# Fitting a helical minibinder to a bacterial DUF2000 protein

The surface covered by the binder combines the two ends of the target chain with a stretch from its middle. The target, a bacterial DUF2000 domain-containing protein, presents hydrophobic side chains here among several charged ones, mostly lysine and arginine. The binder has 82 residues and lays its second helix across this surface, with its first helix near the target's C-terminal tail.

Target sequence: MLFDTKIALIIRDDLASWQKMNVAAFLASGIAASYPQSIGEPYEDASGNGYLRLIGQPILIYGADHAALARALDRALTRGVQPALYTEEMFSTTHDAANREVVRGVERENLNLVGLAIRAERKVIDKIVDKLKFHQ

Starting binder sequence: SRREELEKRAANTKKMLDILKSQLDSKELSPMMQDFIYSYLEDVIKQLKDVLENEGILKEEIRNLIEYAKSILKKYIEKYGQ

All structures and effects on binding described here are computed, and none has been checked by experiment. Each step mutates the current lead, the best design so far, and is judged against it.

## Step 1. Isoleucine 57 to methionine

Changing binder isoleucine 57 to methionine leaves the prediction about level. The position lies in a loop, and neither side chain makes a lasting contact with the target, so this hydrophobic exchange has little to act on. The starting design remains the current lead.

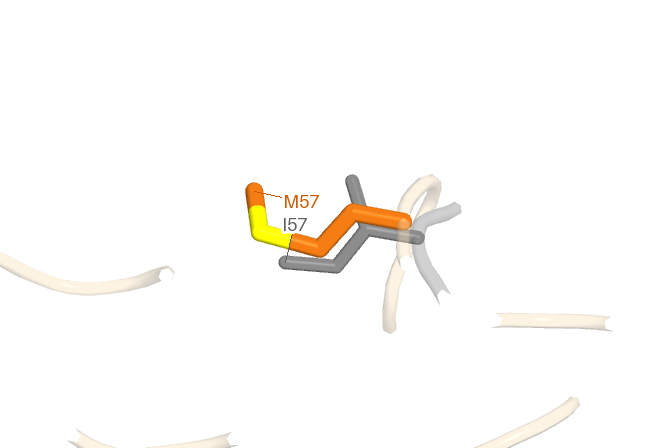
Isoleucine 57 to methionine, with no target residue near enough to draw; close-ups show the old side chain in gray, the new one in orange and target residues in blue. Only one of the repeated predictions is pictured each time, with dashes for its possible hydrogen bonds; the text follows the consensus of the predictions, so the two can differ.

## Step 2. Lysine 8 to arginine and aspartate 43 to serine

Mutating lysine 8 to arginine and aspartate 43 to serine gives a design roughly equal by the score. In the first helix, Lys8 only grazes target Gln136, and arginine finds no stable partner. In the second, Asp43 hydrogen-bonds to target Tyr62 and rests against Tyr62 and Phe134, but lies near the like-charged Asp126. Serine retains only the Phe134 contact. Relief from repulsion may offset the lost bond, although the paired mutations leave this uncertain. Neither is kept.

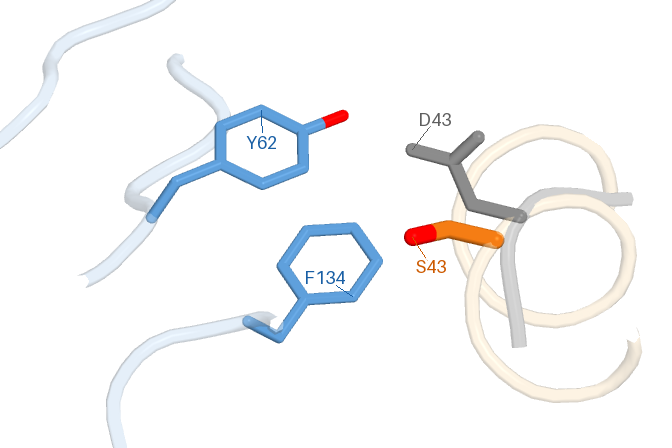
Aspartate 43 to serine, with target Tyr62 and Phe134.

## Step 3. Aspartate 35 to threonine

The mutation of aspartate 35 to threonine is predicted to diminish binding greatly. From the second helix, Asp35 nestles against target Leu2, Phe3 and Pro58 and forms a salt bridge with Arg122. The variant cannot be placed reliably on the target, so its contacts are unknown. Threonine is uncharged, which suggests that losing the salt bridge is costly. Asp35 stays.

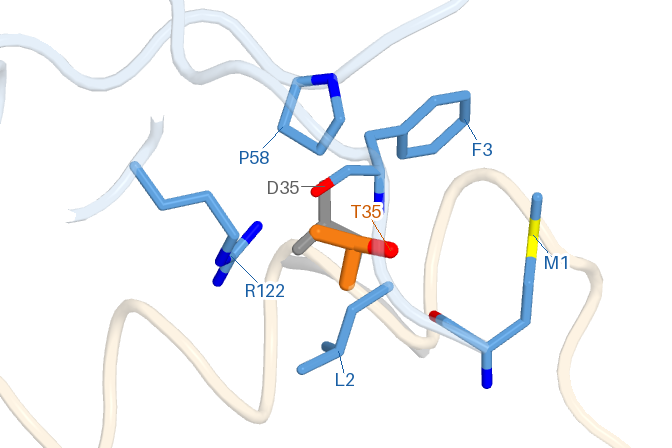
Aspartate 35 to threonine, overlaid on the earlier design's pose, with target Met1, Leu2, Phe3, Pro58 and Arg122.

## Step 4. Tyrosine 40 to aspartate and tyrosine 76 to phenylalanine

With tyrosine 40 changed to aspartate and tyrosine 76 to phenylalanine, the design comes out far behind in the prediction. Tyr40, in the second helix, lies against target Phe134, while Tyr76, in the third, just brushes Met1 and Leu2. No dependable binding arrangement emerges for the variant. Putting a small charged group beside the target's aromatic ring is the likelier cause, but neither mutation is tested alone. Both are discarded.

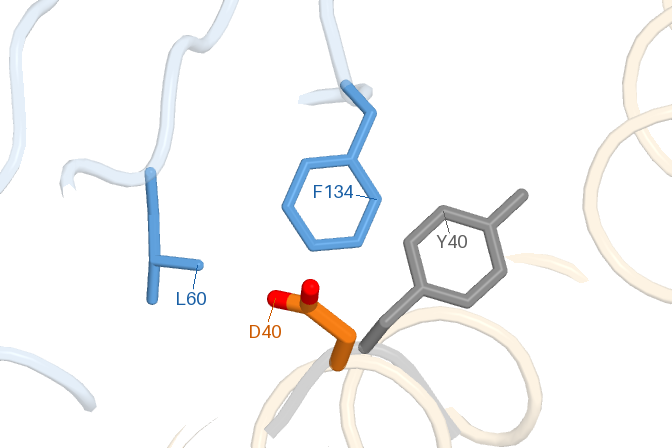
Tyrosine 40 to aspartate, overlaid on the earlier design's pose, with target Leu60 and Phe134.

## Step 5. Aspartate 50 to leucine

Changing aspartate 50 to leucine is inferior by the score. Asp50, farther along the second helix, touches target Lys131 and pairs with its positive charge. Leucine could in principle lie against the lysine's carbon chain, but it cannot form a salt bridge, and the variant's placement is uncertain. The current lead keeps its aspartate.

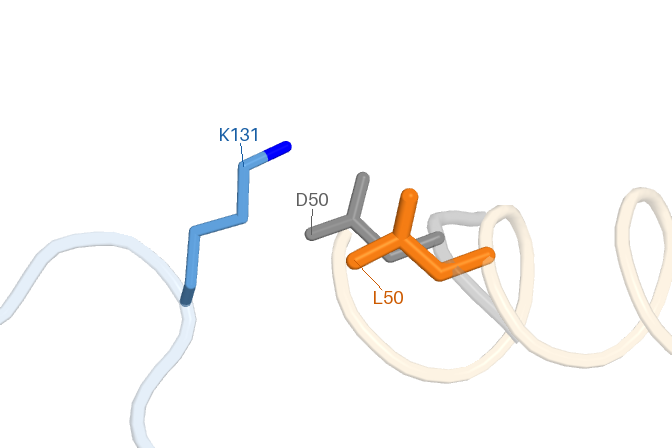
Aspartate 50 to leucine, with target Lys131.

## Step 6. Aspartate 35 to leucine and tyrosine 76 to isoleucine

Together, aspartate 35 to leucine and tyrosine 76 to isoleucine are predicted to diminish binding sharply. The model no longer settles on a trustworthy complex. Leucine might seem suited to target Leu2, Phe3 and Pro58, yet it removes the binder charge that pairs with Arg122. This agrees with step 3, although losing Tyr76's light touch on target Met1 and Leu2 may contribute. The pair is dropped.

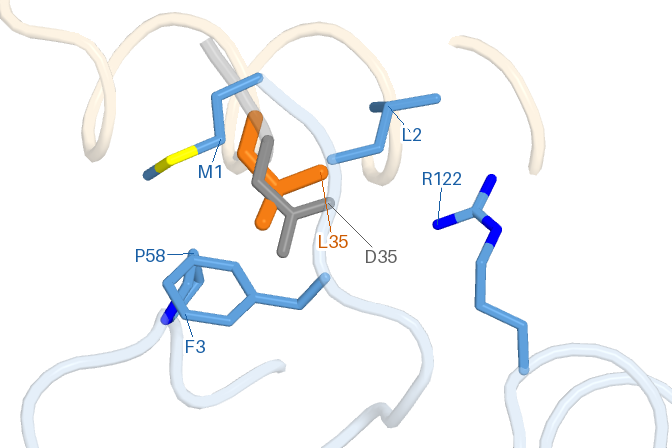
Aspartate 35 to leucine, with target Met1, Leu2, Phe3, Pro58 and Arg122.

## Step 7. Arginine 9 to lysine

The variant with arginine 9 changed to lysine comes out behind in the prediction. Arg9, in the first helix, leans on target Lys133 despite their shared positive charge. Lysine preserves that repulsion while giving up arginine's broad, flat guanidinium group, which may offer a better packing surface. The variant has no reliable placement against which to check this idea, and it is set aside.

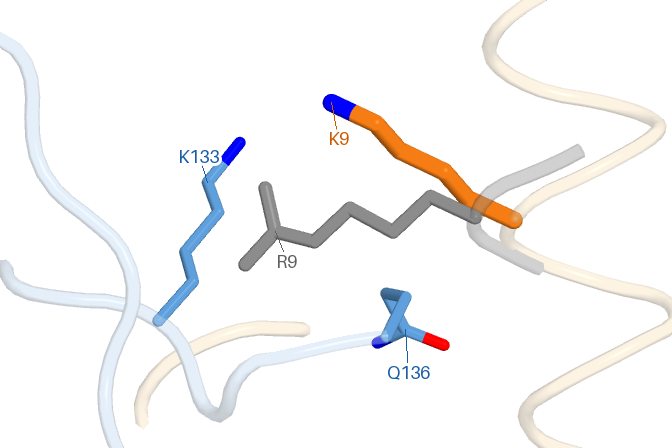
Arginine 9 to lysine, with target Lys133 and Gln136.

## Step 8. Methionine 32 to phenylalanine

Mutating methionine 32 to phenylalanine is predicted to boost binding. Both side chains reach from the start of the second helix to the same target loop residues, Gly56, Gln57 and Pro58. A rigid ring plausibly covers the exposed glycine backbone and the proline better than flexible methionine does. Elsewhere, binder Asp43 is no longer close to target Asp126, and Asp50 loses its packing against Lys131 but keeps the salt bridge. The Phe32 design becomes the current lead.

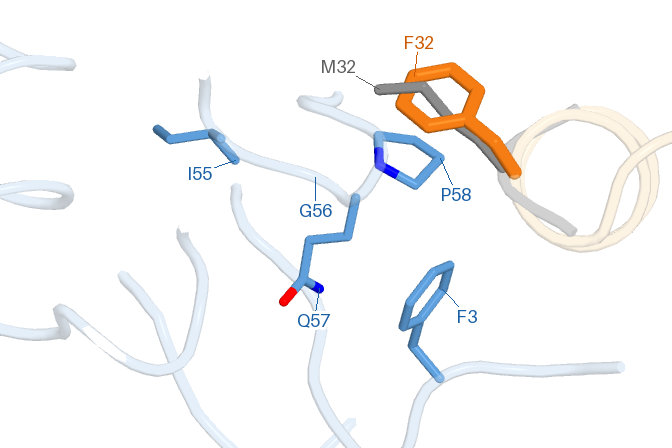
Methionine 32 to phenylalanine, with target Phe3, Ile55, Gly56, Gln57 and Pro58.

## Step 9. Aspartate 35 to leucine and phenylalanine 36 to alanine

Combining aspartate 35 to leucine with phenylalanine 36 to alanine is far inferior by the score. In the current lead, Asp35 hydrogen-bonds to the backbone of target Phe3 as well as pairing with Arg122, and neighboring Phe36 covers target Pro58 and Leu60. Leucine's side chain can make neither polar interaction, and alanine lacks the ring. The resulting complex is too uncertain to interpret, and the loss cannot be divided between the mutations. Neither is retained.

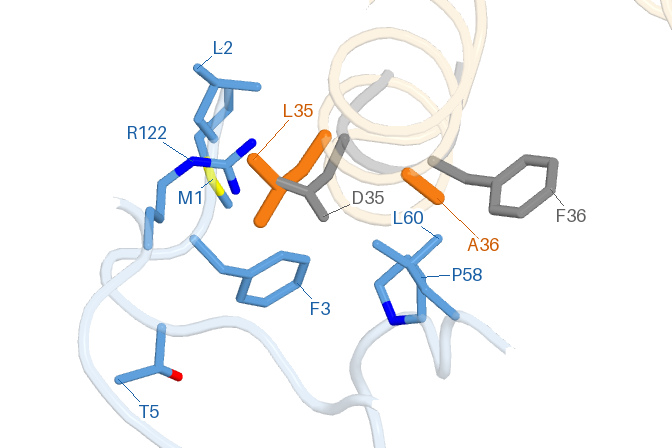
Aspartate 35 to leucine and phenylalanine 36 to alanine, overlaid on the earlier design's pose, with target Met1, Leu2, Phe3, Thr5, Pro58, Leu60 and Arg122.

## Step 10. Glutamine 47 to phenylalanine

Changing glutamine 47 to phenylalanine puts the design far behind in the prediction. Gln47, in the second helix, fits against target Lys133 and Phe134 and hydrogen-bonds to the Phe134 backbone. Phenylalanine touches only Lys133. An exposed backbone group needs a polar partner, which probably explains why a ring serves poorly here even with an aromatic target residue nearby. Gln47 stays.

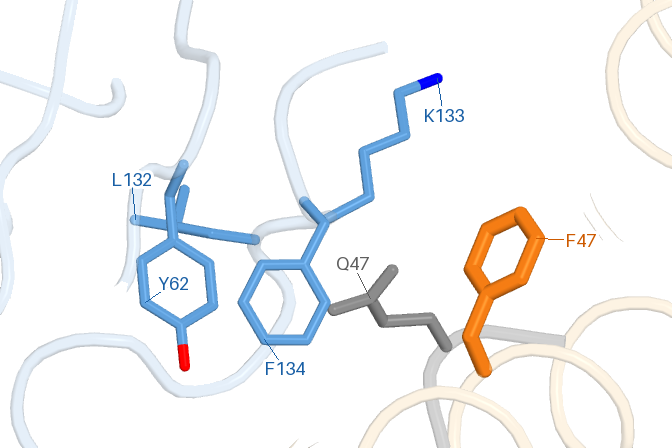
Glutamine 47 to phenylalanine, with target Tyr62, Leu132, Lys133 and Phe134.

## Step 11. Aspartate 50 to glutamine

A large drop in binding is predicted for aspartate 50 to glutamine. Glutamine still reaches target Lys131, but simple packing replaces the salt bridge. Taken with the leucine of step 5, this suggests that the position needs a negative charge, for which polarity alone is no substitute. The mutation is rejected.

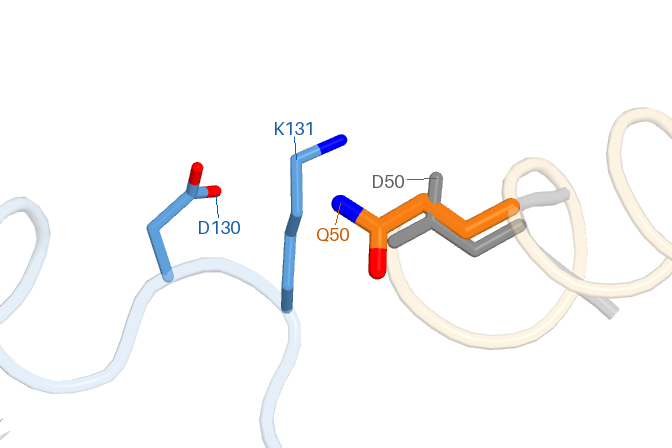
Aspartate 50 to glutamine, with target Asp130 and Lys131.

## Step 12. Arginine 9 to glycine

By the score, arginine 9 to glycine is inferior to the current lead. Arg9 now lies against both Lys133 and Gln136 of the target, whereas glycine scarcely reaches Gln136. Binder Asp43 also loses its packing on target Tyr62 and again lies near Asp126. Removing the positive charge apparently does not repay the lost surface, and glycine may also loosen the helix. Arginine is kept at this step.

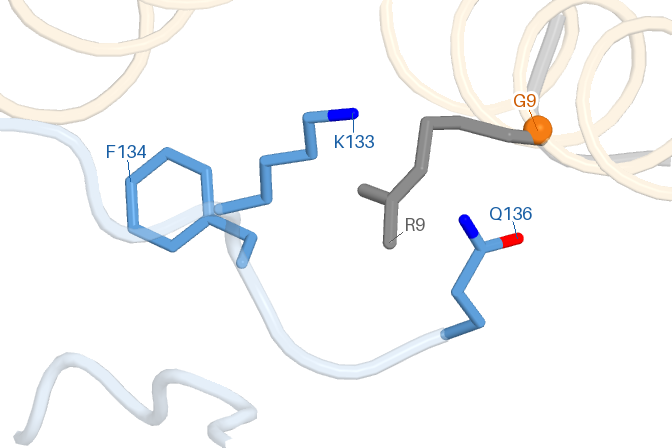
Arginine 9 to glycine, with target Lys133, Phe134 and Gln136.

## Step 13. Arginine 9 to tyrosine

The design with arginine 9 changed to tyrosine comes out ahead in the prediction. Tyrosine preserves the contacts with target Lys133 and Gln136. It offers a broad, flat face without placing a positive charge beside the lysine, a combination that would explain why it fares better than arginine while lysine and glycine fare worse. Tyr9 joins Phe32 in the current lead.

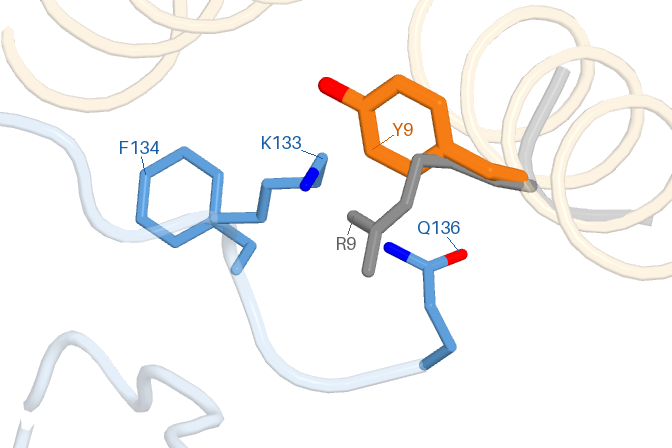
Arginine 9 to tyrosine, with target Lys133, Phe134 and Gln136.

## Step 14. Glutamine 47 to arginine and aspartate 50 to asparagine

Mutating glutamine 47 to arginine along with aspartate 50 to asparagine is predicted to diminish binding severely. Gln47 had been lying along target Leu132, Lys133 and Phe134, with its backbone hydrogen bond, and Asp50 had been paired with Lys131. The variant gains a positive charge and loses a negative one opposite these lysines, and it cannot be positioned with confidence. Either change could be responsible, and both are discarded.

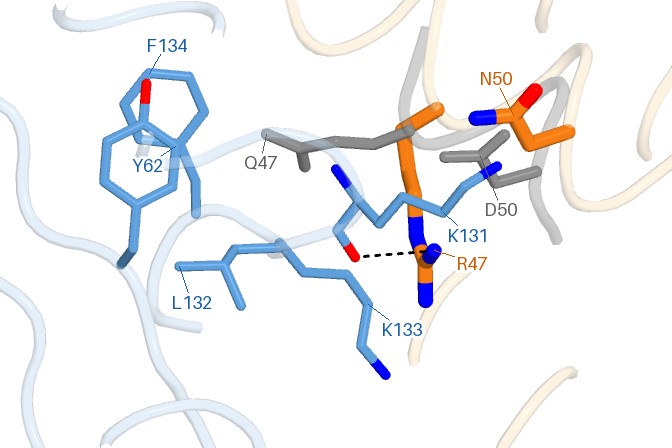
Glutamine 47 to arginine and aspartate 50 to asparagine, with target Tyr62, Lys131, Leu132, Lys133 and Phe134.

## Step 15. Isoleucine 57 to methionine

Tried on the current lead, isoleucine 57 to methionine is about even by the score. As in step 1, this loop position has no persistent target partner. The salt bridge between binder Glu42 and target Lys6 disappears, for reasons the contacts do not reveal. Ile57 stays.

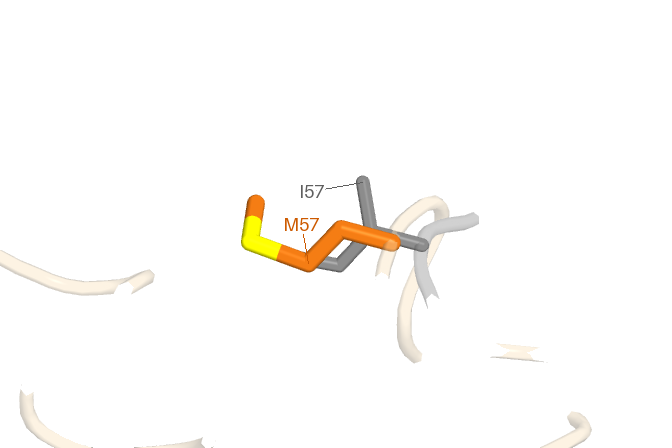
Isoleucine 57 to methionine, with no target residue close enough to show.

## Step 16. Tyrosine 9 to phenylalanine and serine 30 to aspartate

The pairing of tyrosine 9 to phenylalanine with serine 30 to aspartate is superior by the score. Phe9 meets target Lys133 and Gln136 as tyrosine did, so the hydroxyl appears dispensable, and binder Lys8 now rests against Gln136. Position 30, in the loop before the second helix, makes no sustained target contact as either serine or aspartate. Neither mutation can be credited alone, and both enter the current lead.

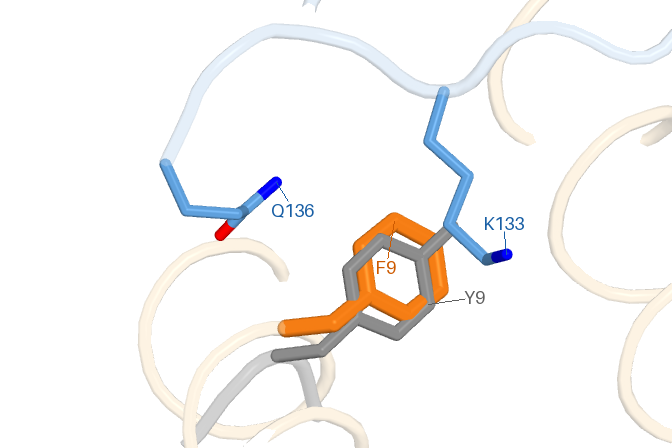
Tyrosine 9 to phenylalanine, with target Lys133 and Gln136.

## Step 17. Valine 44 to lysine

Changing valine 44 to lysine leaves the design far behind in the prediction. Val44, in the second helix, sits against target Phe134, which lysine only skims. Binder Lys8 and Phe9 also lose their packing on target Gln136, and Gln47 loses Leu132. A long, charged side chain at this hydrophobic spot seems to disturb the fit along the target's tail. Val44 is retained.

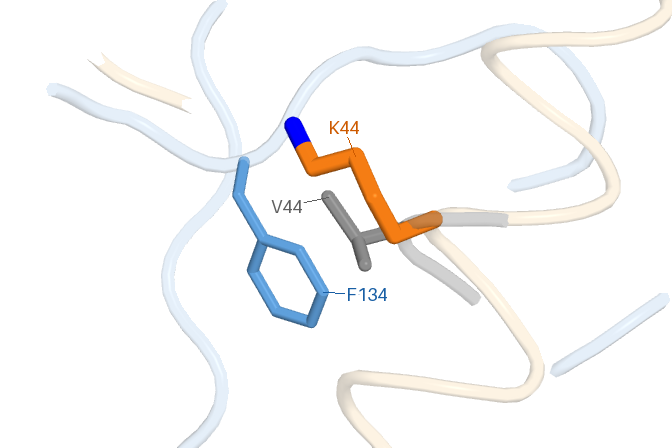
Valine 44 to lysine, with target Phe134.

## The final design

The best design is that of step 16, which differs from the start by arginine 9 to phenylalanine, serine 30 to aspartate and methionine 32 to phenylalanine. It is far superior to the starting design by the score, and its interface is modeled with confidence.

Final binder sequence: SRREELEKFAANTKKMLDILKSQLDSKELDPFMQDFIYSYLEDVIKQLKDVLENEGILKEEIRNLIEYAKSILKKYIEKYGQ

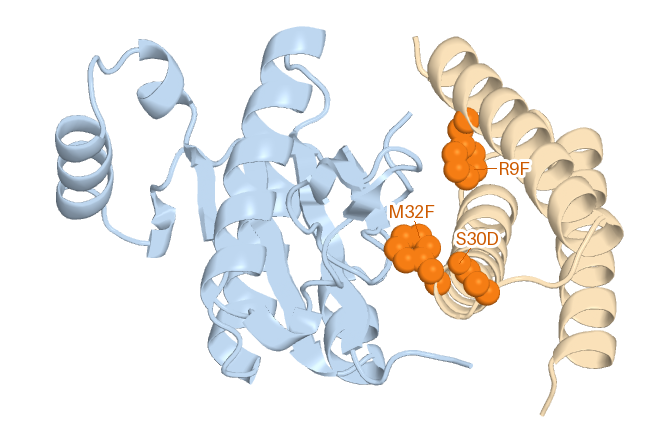
The whole final complex, with the target in pale blue, the binder in pale orange and the side chains that differ from the start as orange spheres.

## What this target wants from a binder

The predictions favor a second helix that keeps negative charges at positions 35 and 50, opposite target Arg122 and Lys131, and glutamine at 47 to hydrogen-bond with the backbone of the target's tail. They also favor uncharged aromatic rings at position 32, over target Gly56 to Pro58, and at position 9, against Lys133 and Gln136.

Hydrophobic packing completes the modeled interface, with binder Phe36 on target Pro58 and Leu60, and binder Tyr40 and Val44 on target Phe134. Of these three, only Val44 is tested alone. Binder position 57 appears indifferent between isoleucine and methionine, and serine at 43 is tolerated in the one combination tried.

The predictions argue against neutralizing Asp35 or Asp50, replacing Gln47 with a nonpolar ring, putting lysine or glycine at position 9, and placing charged side chains against target Phe134.